Our target is a bacterial DUF2505 family protein, with this sequence: MSSRNKVRCYDYVNHPYAKVKDALSRESNQIFQQSTKSAAARVQDVVAELRVNLAGIDLSKDVRISIKGIKEIPKKVGSPPKSNIELQWEATENPGLFPVMHGELSIYPLTATETQLDFAGEYQVPLGALGSVLDAAIGHRIAEASVLRFINDVATHLRSTLPGL

We start from this 90-residue minibinder: SLEEKKAELKEEMRRAVLPLLVEFYREGKLDTPENAALIIRELRRLHRKKFGEEPQSVNPLYSEGTTYYILQAGDVEVEISKEEVERLAQ

Computed backbone of the complex, before any changes:
């Protein structure tokens, strides 16, 4: 039975929307793959910090992300432009305790020179062998940390890739 | 010292944002873009006051499955318990 596990995370970059949109249109696959790798590394740190016993449980390190769709809503009178990027973290051949994540990254103007990143995701915490357990709290901490790092890295990449702004 | 300023900022972030989260909880509007913008603006103000510069990033995170709200401004991170917000909202 899937539980309704929603996460939403924001950041911003000090670049106009048109510039951010252009950067993502050219490099989104590379940016998202690199940011997913960083998020997967962060999950390993969280597992260690929480001293989760993984004996006999394979935590997959090869989480990939796929872009399932991109929808651009152009500027209209009284309505700012927006881009919605549908994302899914793909399970590897040996999915471990990694949550299945489906999400949407929205970008839109915050100001004339700032762009908001707005990630809204849904995930499922897998049930463990003891019927509970990877502790649900631990599963949520893993998902939260991965999303936070992913969004942070996307923003960092955009900041470093958009010179002269 | 830098570590003292970071610790002070953590406490200031918690003190400033907790009342906002209580208000948003009462209104059922915890995860709206408008409320996120208010939190971001406050966190940017506090970071600027403490360090004299805008933070490079500010990351409010909302999660329905967590017992925490996570607030990050620059190199400083604060967690606020959902239980605490719920208790104060009553």
């Amino acid at each position: 039975m899937s539980s309704r596990n929603k996460v939403r995370c924001y950041d911003y970059v000090n670049h106009p929307y048109a510039k951010v949109k252009d950067a993502l249109s050219r490099e989104s696959n590379q940016i998202f793959q690199q940011s997913t790798k960083s998020a997967a590394a962060r999950v390993q740190d969280v597992v260690a910090e929480l001293r989760v016993n993984l004996a006999g449980i394979d935590l997959s390190k090869d989480v990939r992300i796929s872009i399932k769709g991109i929808k651009e809503i152009p500027k209209k009178v009284g309505s700012p432009p927006k881009s919605n990027i549908e994302l899914q973290w793909e399970a590897t051949e040996n999915p471990g305790l990694f949550p299945v994540m489906h999400g949407e990254l929205s970008i839109y103007p915050l100001t004339a020179t700032e762009t908001q990143l707005d990630f809204a995701g849904e995930y499922q915490v897998p049930l463990g062998a003891l019927g509970s357990v990877l502790d649900a709290a631990i599963g949520h901490r893993i998902a939260e940390a991965s999303v936070l790092r992913f969004i942070n890295d996307v923003a960092t990449h955009l900041r470093s890739t958009l010179p002269g702004l | 010292s830098l570590e003292e300023k970071k610790a002070e900022l953590k406490e200031e972030m918690r003190r400033a944002v907790l009342p906002l989260l209580v208000e948003f909880y009462r209104e059922g509007k915890l995860d709206t873009p408008e409320n996120a913008a208010l939190i971001i603006r406050e966190l940017r103000r506090l970071h600027r006051k403490k360090f004299g510069e805008e933070p490079q990033s500010v990351n409010p995170l909302y999660s329905e499955g967590t017992t925490y709200y996570i607030l990050q401004a620059g190199d400083v991170e604060v967690e606020i318990s959902k239980e605490e917000v719920e208790r104060l909202a009553q």

The site centers on a target strand, K6 to Y12, beside a helix carrying target E144, L148 and N152. The binder pairs its first strand, residues 58 to 63, with that target strand and lays its second helix over target Y10 and Y12. Every structure and outcome here is computed, not measured. Each round alters the best design so far, which we call the template, and residues are the binder's unless labeled as the target's.

## Round 1: I40V, N59R, T66H

Together, I40V, N59R and T66H likely disfavor complex formation severely. No reliable bound arrangement emerges, so we have only the old contacts. I40 rests on target Y12, N59 hydrogen-bonds to target Y10, D11 and N152, and T66 to target E144. Arginine may not fit asparagine's niche, but we cannot single it out.

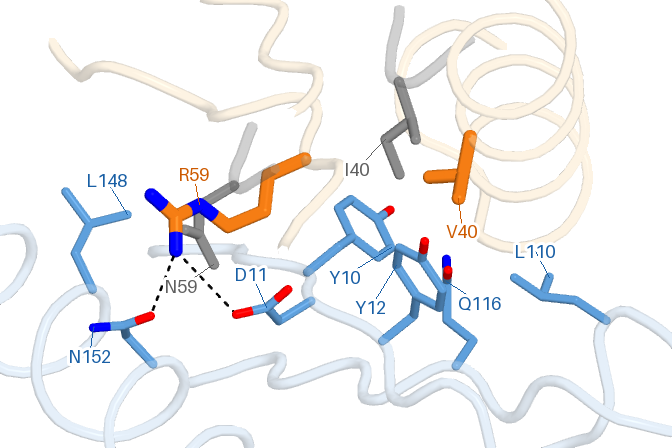
N59R and I40V near target Y10, D11, Y12 and N152, with old side chains gray, new ones orange and target residues blue. The close-ups each come from a single predicted structure, whose polar contacts are dashed; the description keeps to bonds found in a majority of the models.

## Round 2: Y62K, E79L

Predicted binding after Y62K and E79L is stronger. Position 62 keeps its backbone pairing with target R8, while 79, on the third strand, gives up a salt bridge to target R141. Elsewhere, A37 gains contacts with target L110 and Q116. None of this clearly explains the gain. Both swaps enter the template.

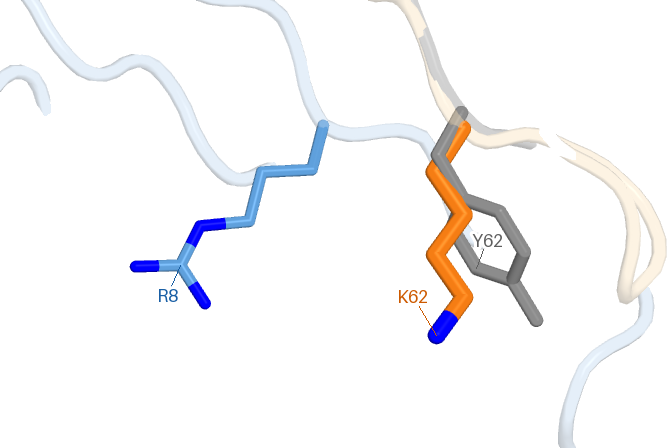
Y62K beside target R8.

## Round 3: R41A, N59S, P60I

Now we evaluate R41A, N59S and P60I, and the result is expected to bind about as tightly as the template. Serine keeps the hydrogen bond to target N152 but drops those to target Y10 and D11, and I60 preserves the backbone pairing. As position 41 loses its salt bridge to target E114, R44 forms one, perhaps compensating. The template stays.

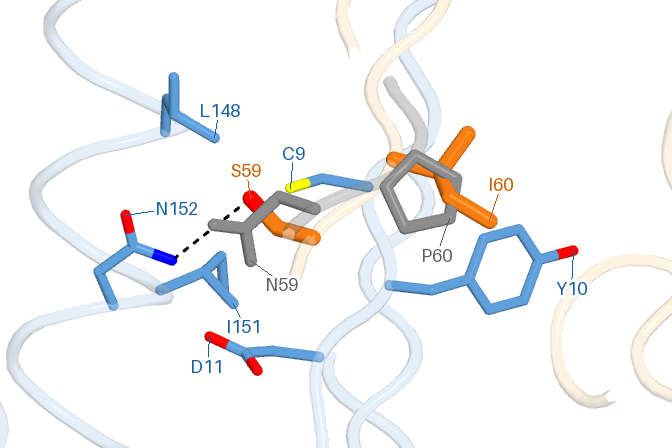
N59S and P60I near target Y10, D11 and N152.

## Round 4: A37W, E64N

In the binding region, A37W and E64N are predicted to disfavor binding heavily, leaving no dependable model of the complex. In the template, A37 on the second helix nestles against target L110, and loop residue E64 hydrogen-bonds to target H140. Tryptophan may be too bulky, though either swap could be responsible.

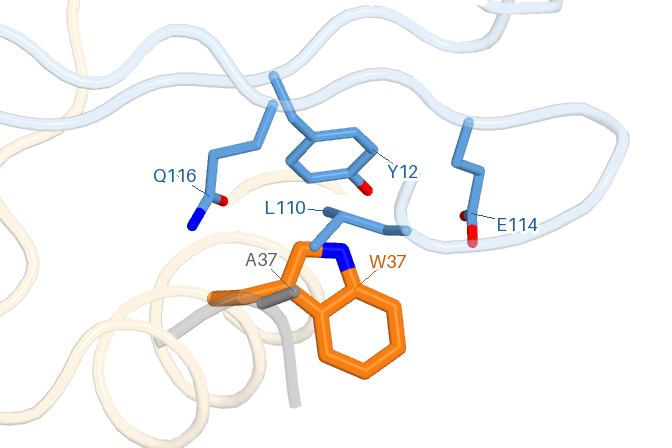
A37W near target Y12, L110, E114 and Q116.

## Round 5: A37N, S63Y, I70F

Relative to the template, A37N, S63Y and I70F seem, in prediction, to disfavor complex formation greatly. The binder cannot be placed with confidence. Beforehand, A37 touches target L110, S63 hydrogen-bonds to target E144, and I70 leans on target L148. All three side chains grow, so crowding is plausible.

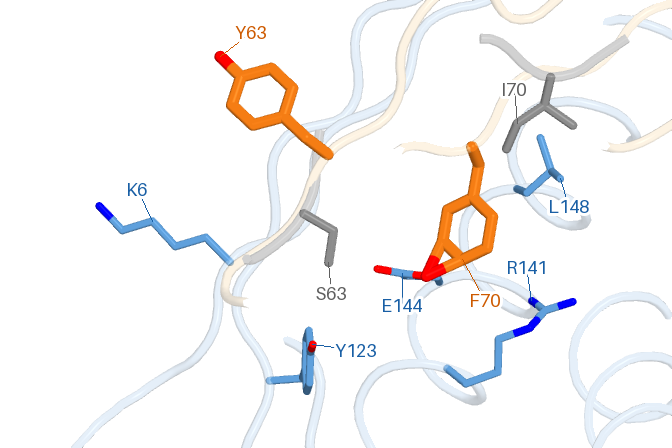
S63Y and I70F near target Y123, E144 and L148.

## Round 6: R41Q, L79I

It seems that the R41Q, L79I variant, as modeled, binds far less strongly than the template. Neutral glutamine loses the salt bridge to target E114, and neither residue at 79 makes lasting contact. Yet R41 was also removed in round 3 without net cost, so the contacts leave this large drop poorly explained.

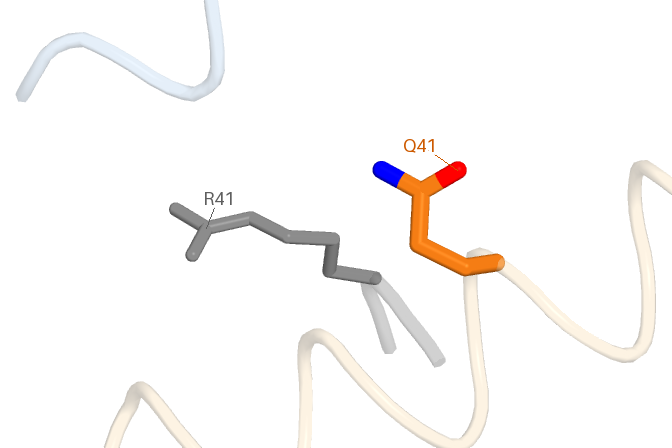
R41Q, with the old binder overlaid on the new pose and no target residue near enough to draw.

## Round 7: K62Y

K62Y likely favors complex formation. The backbone still pairs with target R8, and the restored ring now lies against target Y10. Removing a positive charge near that arginine may also help. We carry this swap forward. The template now differs from the start only by E79L, so that swap is a predicted gain on its own, despite making no steady contact.

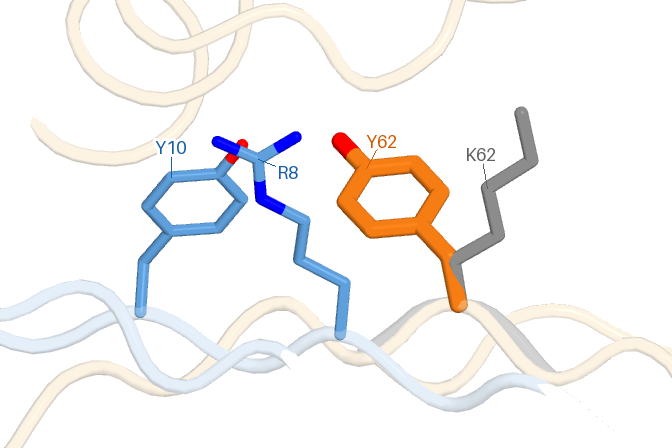
K62Y beside target R8 and Y10.

## Round 8: A37F, Y62V

Computed binding after A37F and Y62V is much weaker. Phenylalanine reaches target Y12, L110 and E114, where alanine only grazes the surface. Valine keeps the backbone pairing but loses the ring's contact with target Y10, and D31 and E54 lose hydrogen bonds to target Y10 and Y12. New packing apparently does not offset these losses.

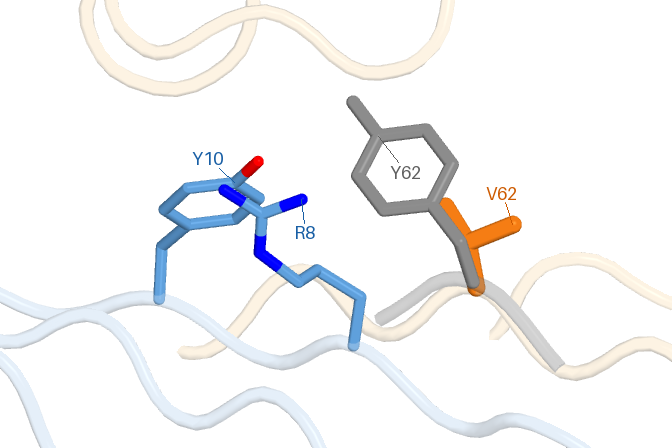
Y62V beside target R8 and Y10.

## Round 9: P33N, P60H, T66S

Next come P33N, P60H and T66S, giving what is predicted to be a much looser binder than the template. N33 hydrogen-bonds to target Y108, S66 to target E144, and H60 keeps proline's contacts. However, position 33 loses its backbone bond to target Q116. Replacing two prolines may also cost rigidity, but the contacts do not settle it.

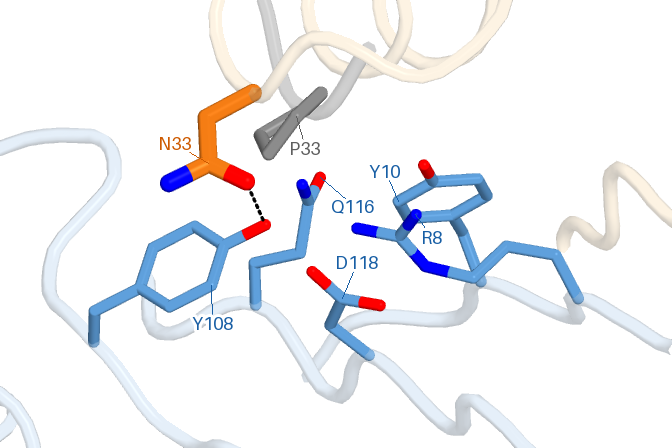
P33N near target Y10, Y108 and Q116.

## Round 10: D31G, S57K, S63N

At the interface, D31G, S57K and S63N are expected to disfavor binding sharply. Two loop positions lose hydrogen bonds, 31 to target Y10 and 57 to target N152, and all three new residues merely brush the target. Lysine also lands near target R159, where its charge may be unwelcome.

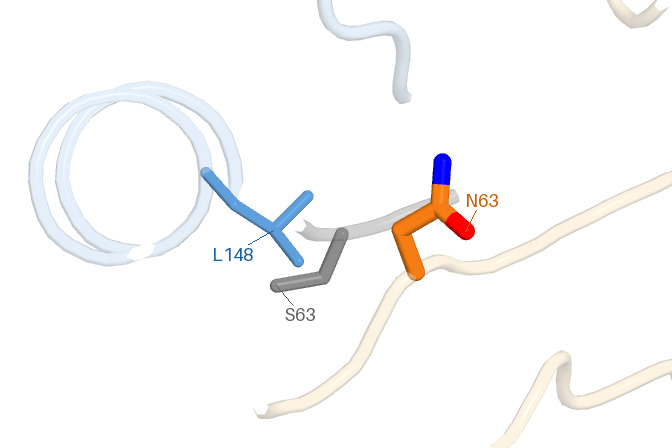
S63N near target L148, with the old binder overlaid on the new pose.

## Round 11: L61A

Against the template, L61A is predicted to disfavor complex formation strongly. Leucine spans target V7 and C9 on the strand and target E144 and L148 on the helix, whereas alanine reaches only target C9. Because this swap comes alone, it suggests that filling this largely hydrophobic groove matters a great deal.

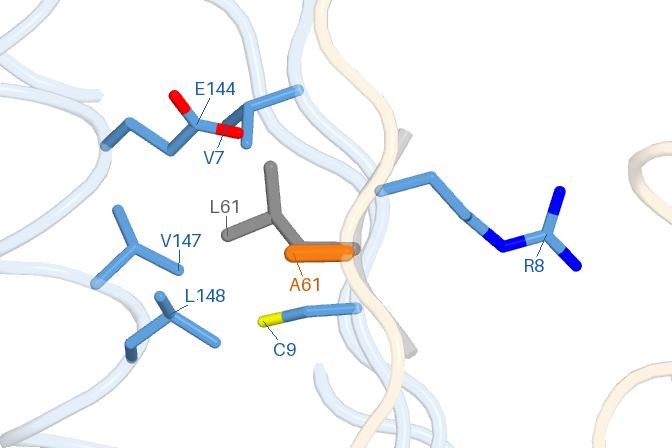
L61A among target V7, C9, E144 and L148.

## Round 12: L61I, Y62M, T66D

The L61I, Y62M, T66D variant appears, by computation, to bind far less strongly than the template. We get no trustworthy complex to inspect. Isoleucine branches differently in leucine's groove, methionine removes the ring beside target Y10, and aspartate brings negative charge toward target E144. Any of these might contribute.

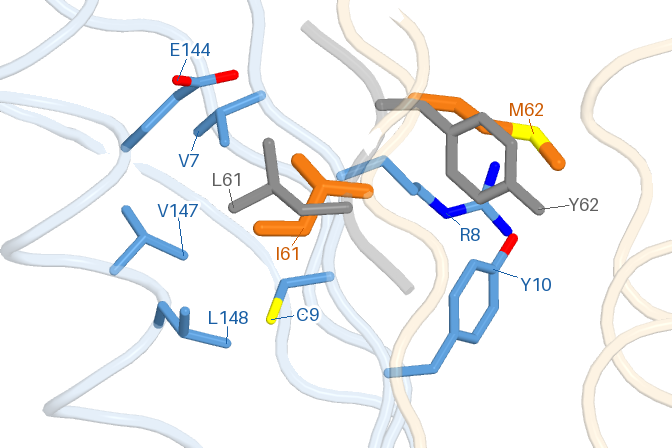
L61I and Y62M near target V7, R8, C9 and Y10.

## Round 13: D31M, V58A, Y68R

D31M, V58A and Y68R together likely favor complex formation. Methionine adds nonpolar contact with target Y10, and alanine keeps valine's contacts with target D11 and Y12. On the second strand, arginine replaces a hydrogen bond to target E144 with a salt bridge, despite nearby target R141. Meanwhile, G65 extends the backbone pairing to target R4. We cannot divide the credit, and all three swaps enter the template.

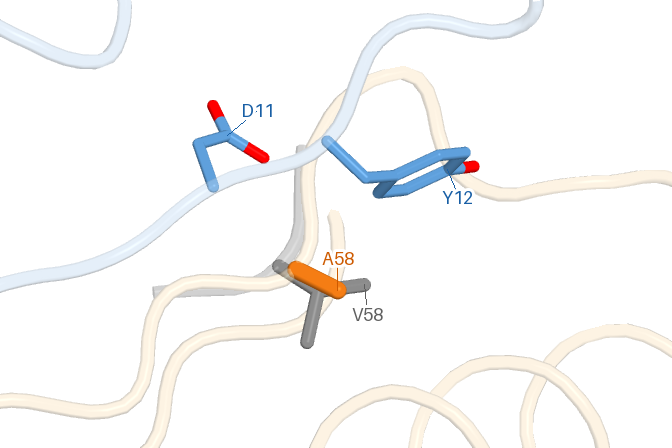
V58A beside target D11 and Y12.

## Round 14: A37D, Q56E, E64D

Modeled binding after A37D, Q56E and E64D is weaker. D37 presses a charged side chain against hydrophobic target L110, which may be costly. E56 keeps its backbone bond to target R159, while the shorter D64 holds target K6 but no longer reaches target R4. The salt bridge from R44 to target E114 also disappears.

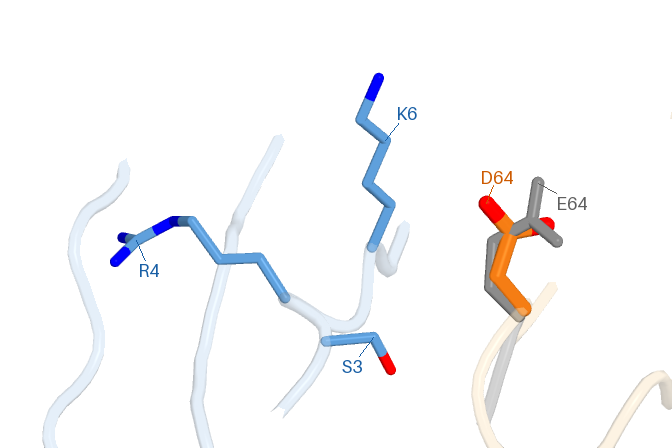
E64D near target S3, R4 and K6.

## Round 15: I40R

Here we test I40R, and the result is expected to be a far looser binder than the template. Isoleucine sits against target D11 and Y12. Arginine keeps the tyrosine contact and adds target L110 and Q116, but M31, P33 and E54 each lose an interaction. A long, charged side chain probably unsettles this patch.

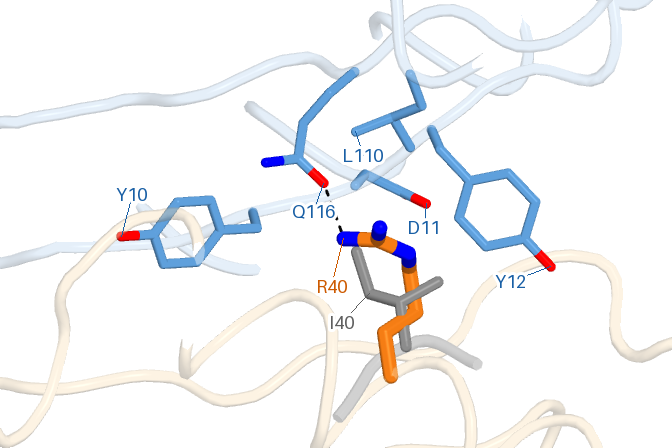
I40R near target D11, Y12, L110 and Q116.

## Round 16: M31T, P60R

Within the binding region, M31T and P60R are predicted to disfavor binding. Both positions keep their backbone hydrogen bonds to target Y10, but both stop packing against it. Reduced nonpolar cover may be the reason, although position 60 lost that contact in round 3 without net cost.

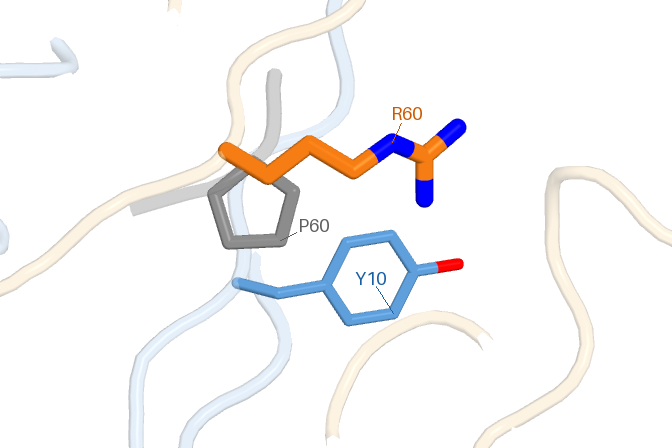
P60R beside target Y10.

## Round 17: A36G

Relative to the template, A36G seems to leave predicted complex formation about unchanged. Losing the methyl group loosens this helix position's contact with target Y10, but T32 and I40 pick up contacts with that tyrosine, perhaps making up the difference. We keep alanine.

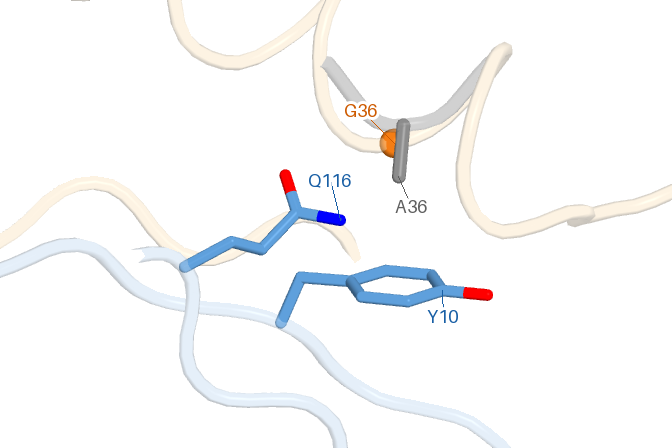
A36G near target Y10 and Q116.

## Round 18: I40K

It seems from the prediction that the I40K variant binds much less strongly than the template. Lysine forms a salt bridge with target D11 but approaches positively charged target R159, and A58 loses its hold on target D11 and Y12. As with arginine, a new polar contact apparently cannot repay the disturbance around it.

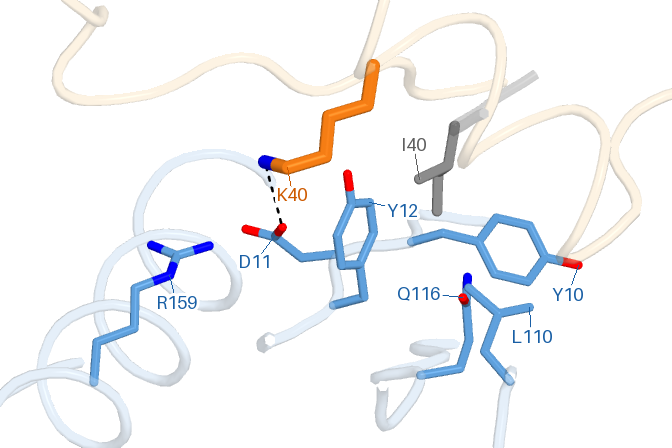
I40K near target D11, Y12 and R159.

## The design and the target's preferences

The best design comes from round 13 and carries D31M, V58A, Y68R and E79L. It is predicted to bind far better than the start, with a confidently modeled interface.

Its sequence is: SLEEKKAELKEEMRRAVLPLLVEFYREGKLMTPENAALIIRELRRLHRKKFGEEPQSANPLYSEGTTRYILQAGDVEVLISKEEVERLAQ

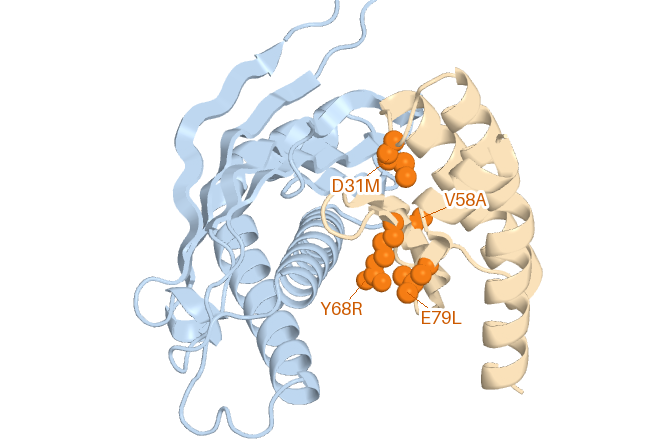
The whole final complex, with the target pale blue, the binder pale orange and side chains that differ from the start as orange spheres.

So what does this target want? The predictions favor a binder whose backbone pairs with target R4, K6, R8 and Y10, supported by two hydrophobic anchors: leucine at 61, between target V7, C9 and L148, and isoleucine at 40, against target Y12. They also prefer tyrosine to lysine at 62 and, for unclear reasons, leucine to glutamate at 79.

More tentatively, since these swaps came in groups, they favor nonpolar cover for target Y10 from M31, P33 and P60, small hydrogen-bonding residues at 57, 63 and 66, and a positive charge at 68 facing target E144. They advise against shrinking 61 to alanine or putting a long, positive side chain at 40. Position 37 is probably best left small, as every variant that enlarges it is predicted to bind more weakly, though always alongside other swaps.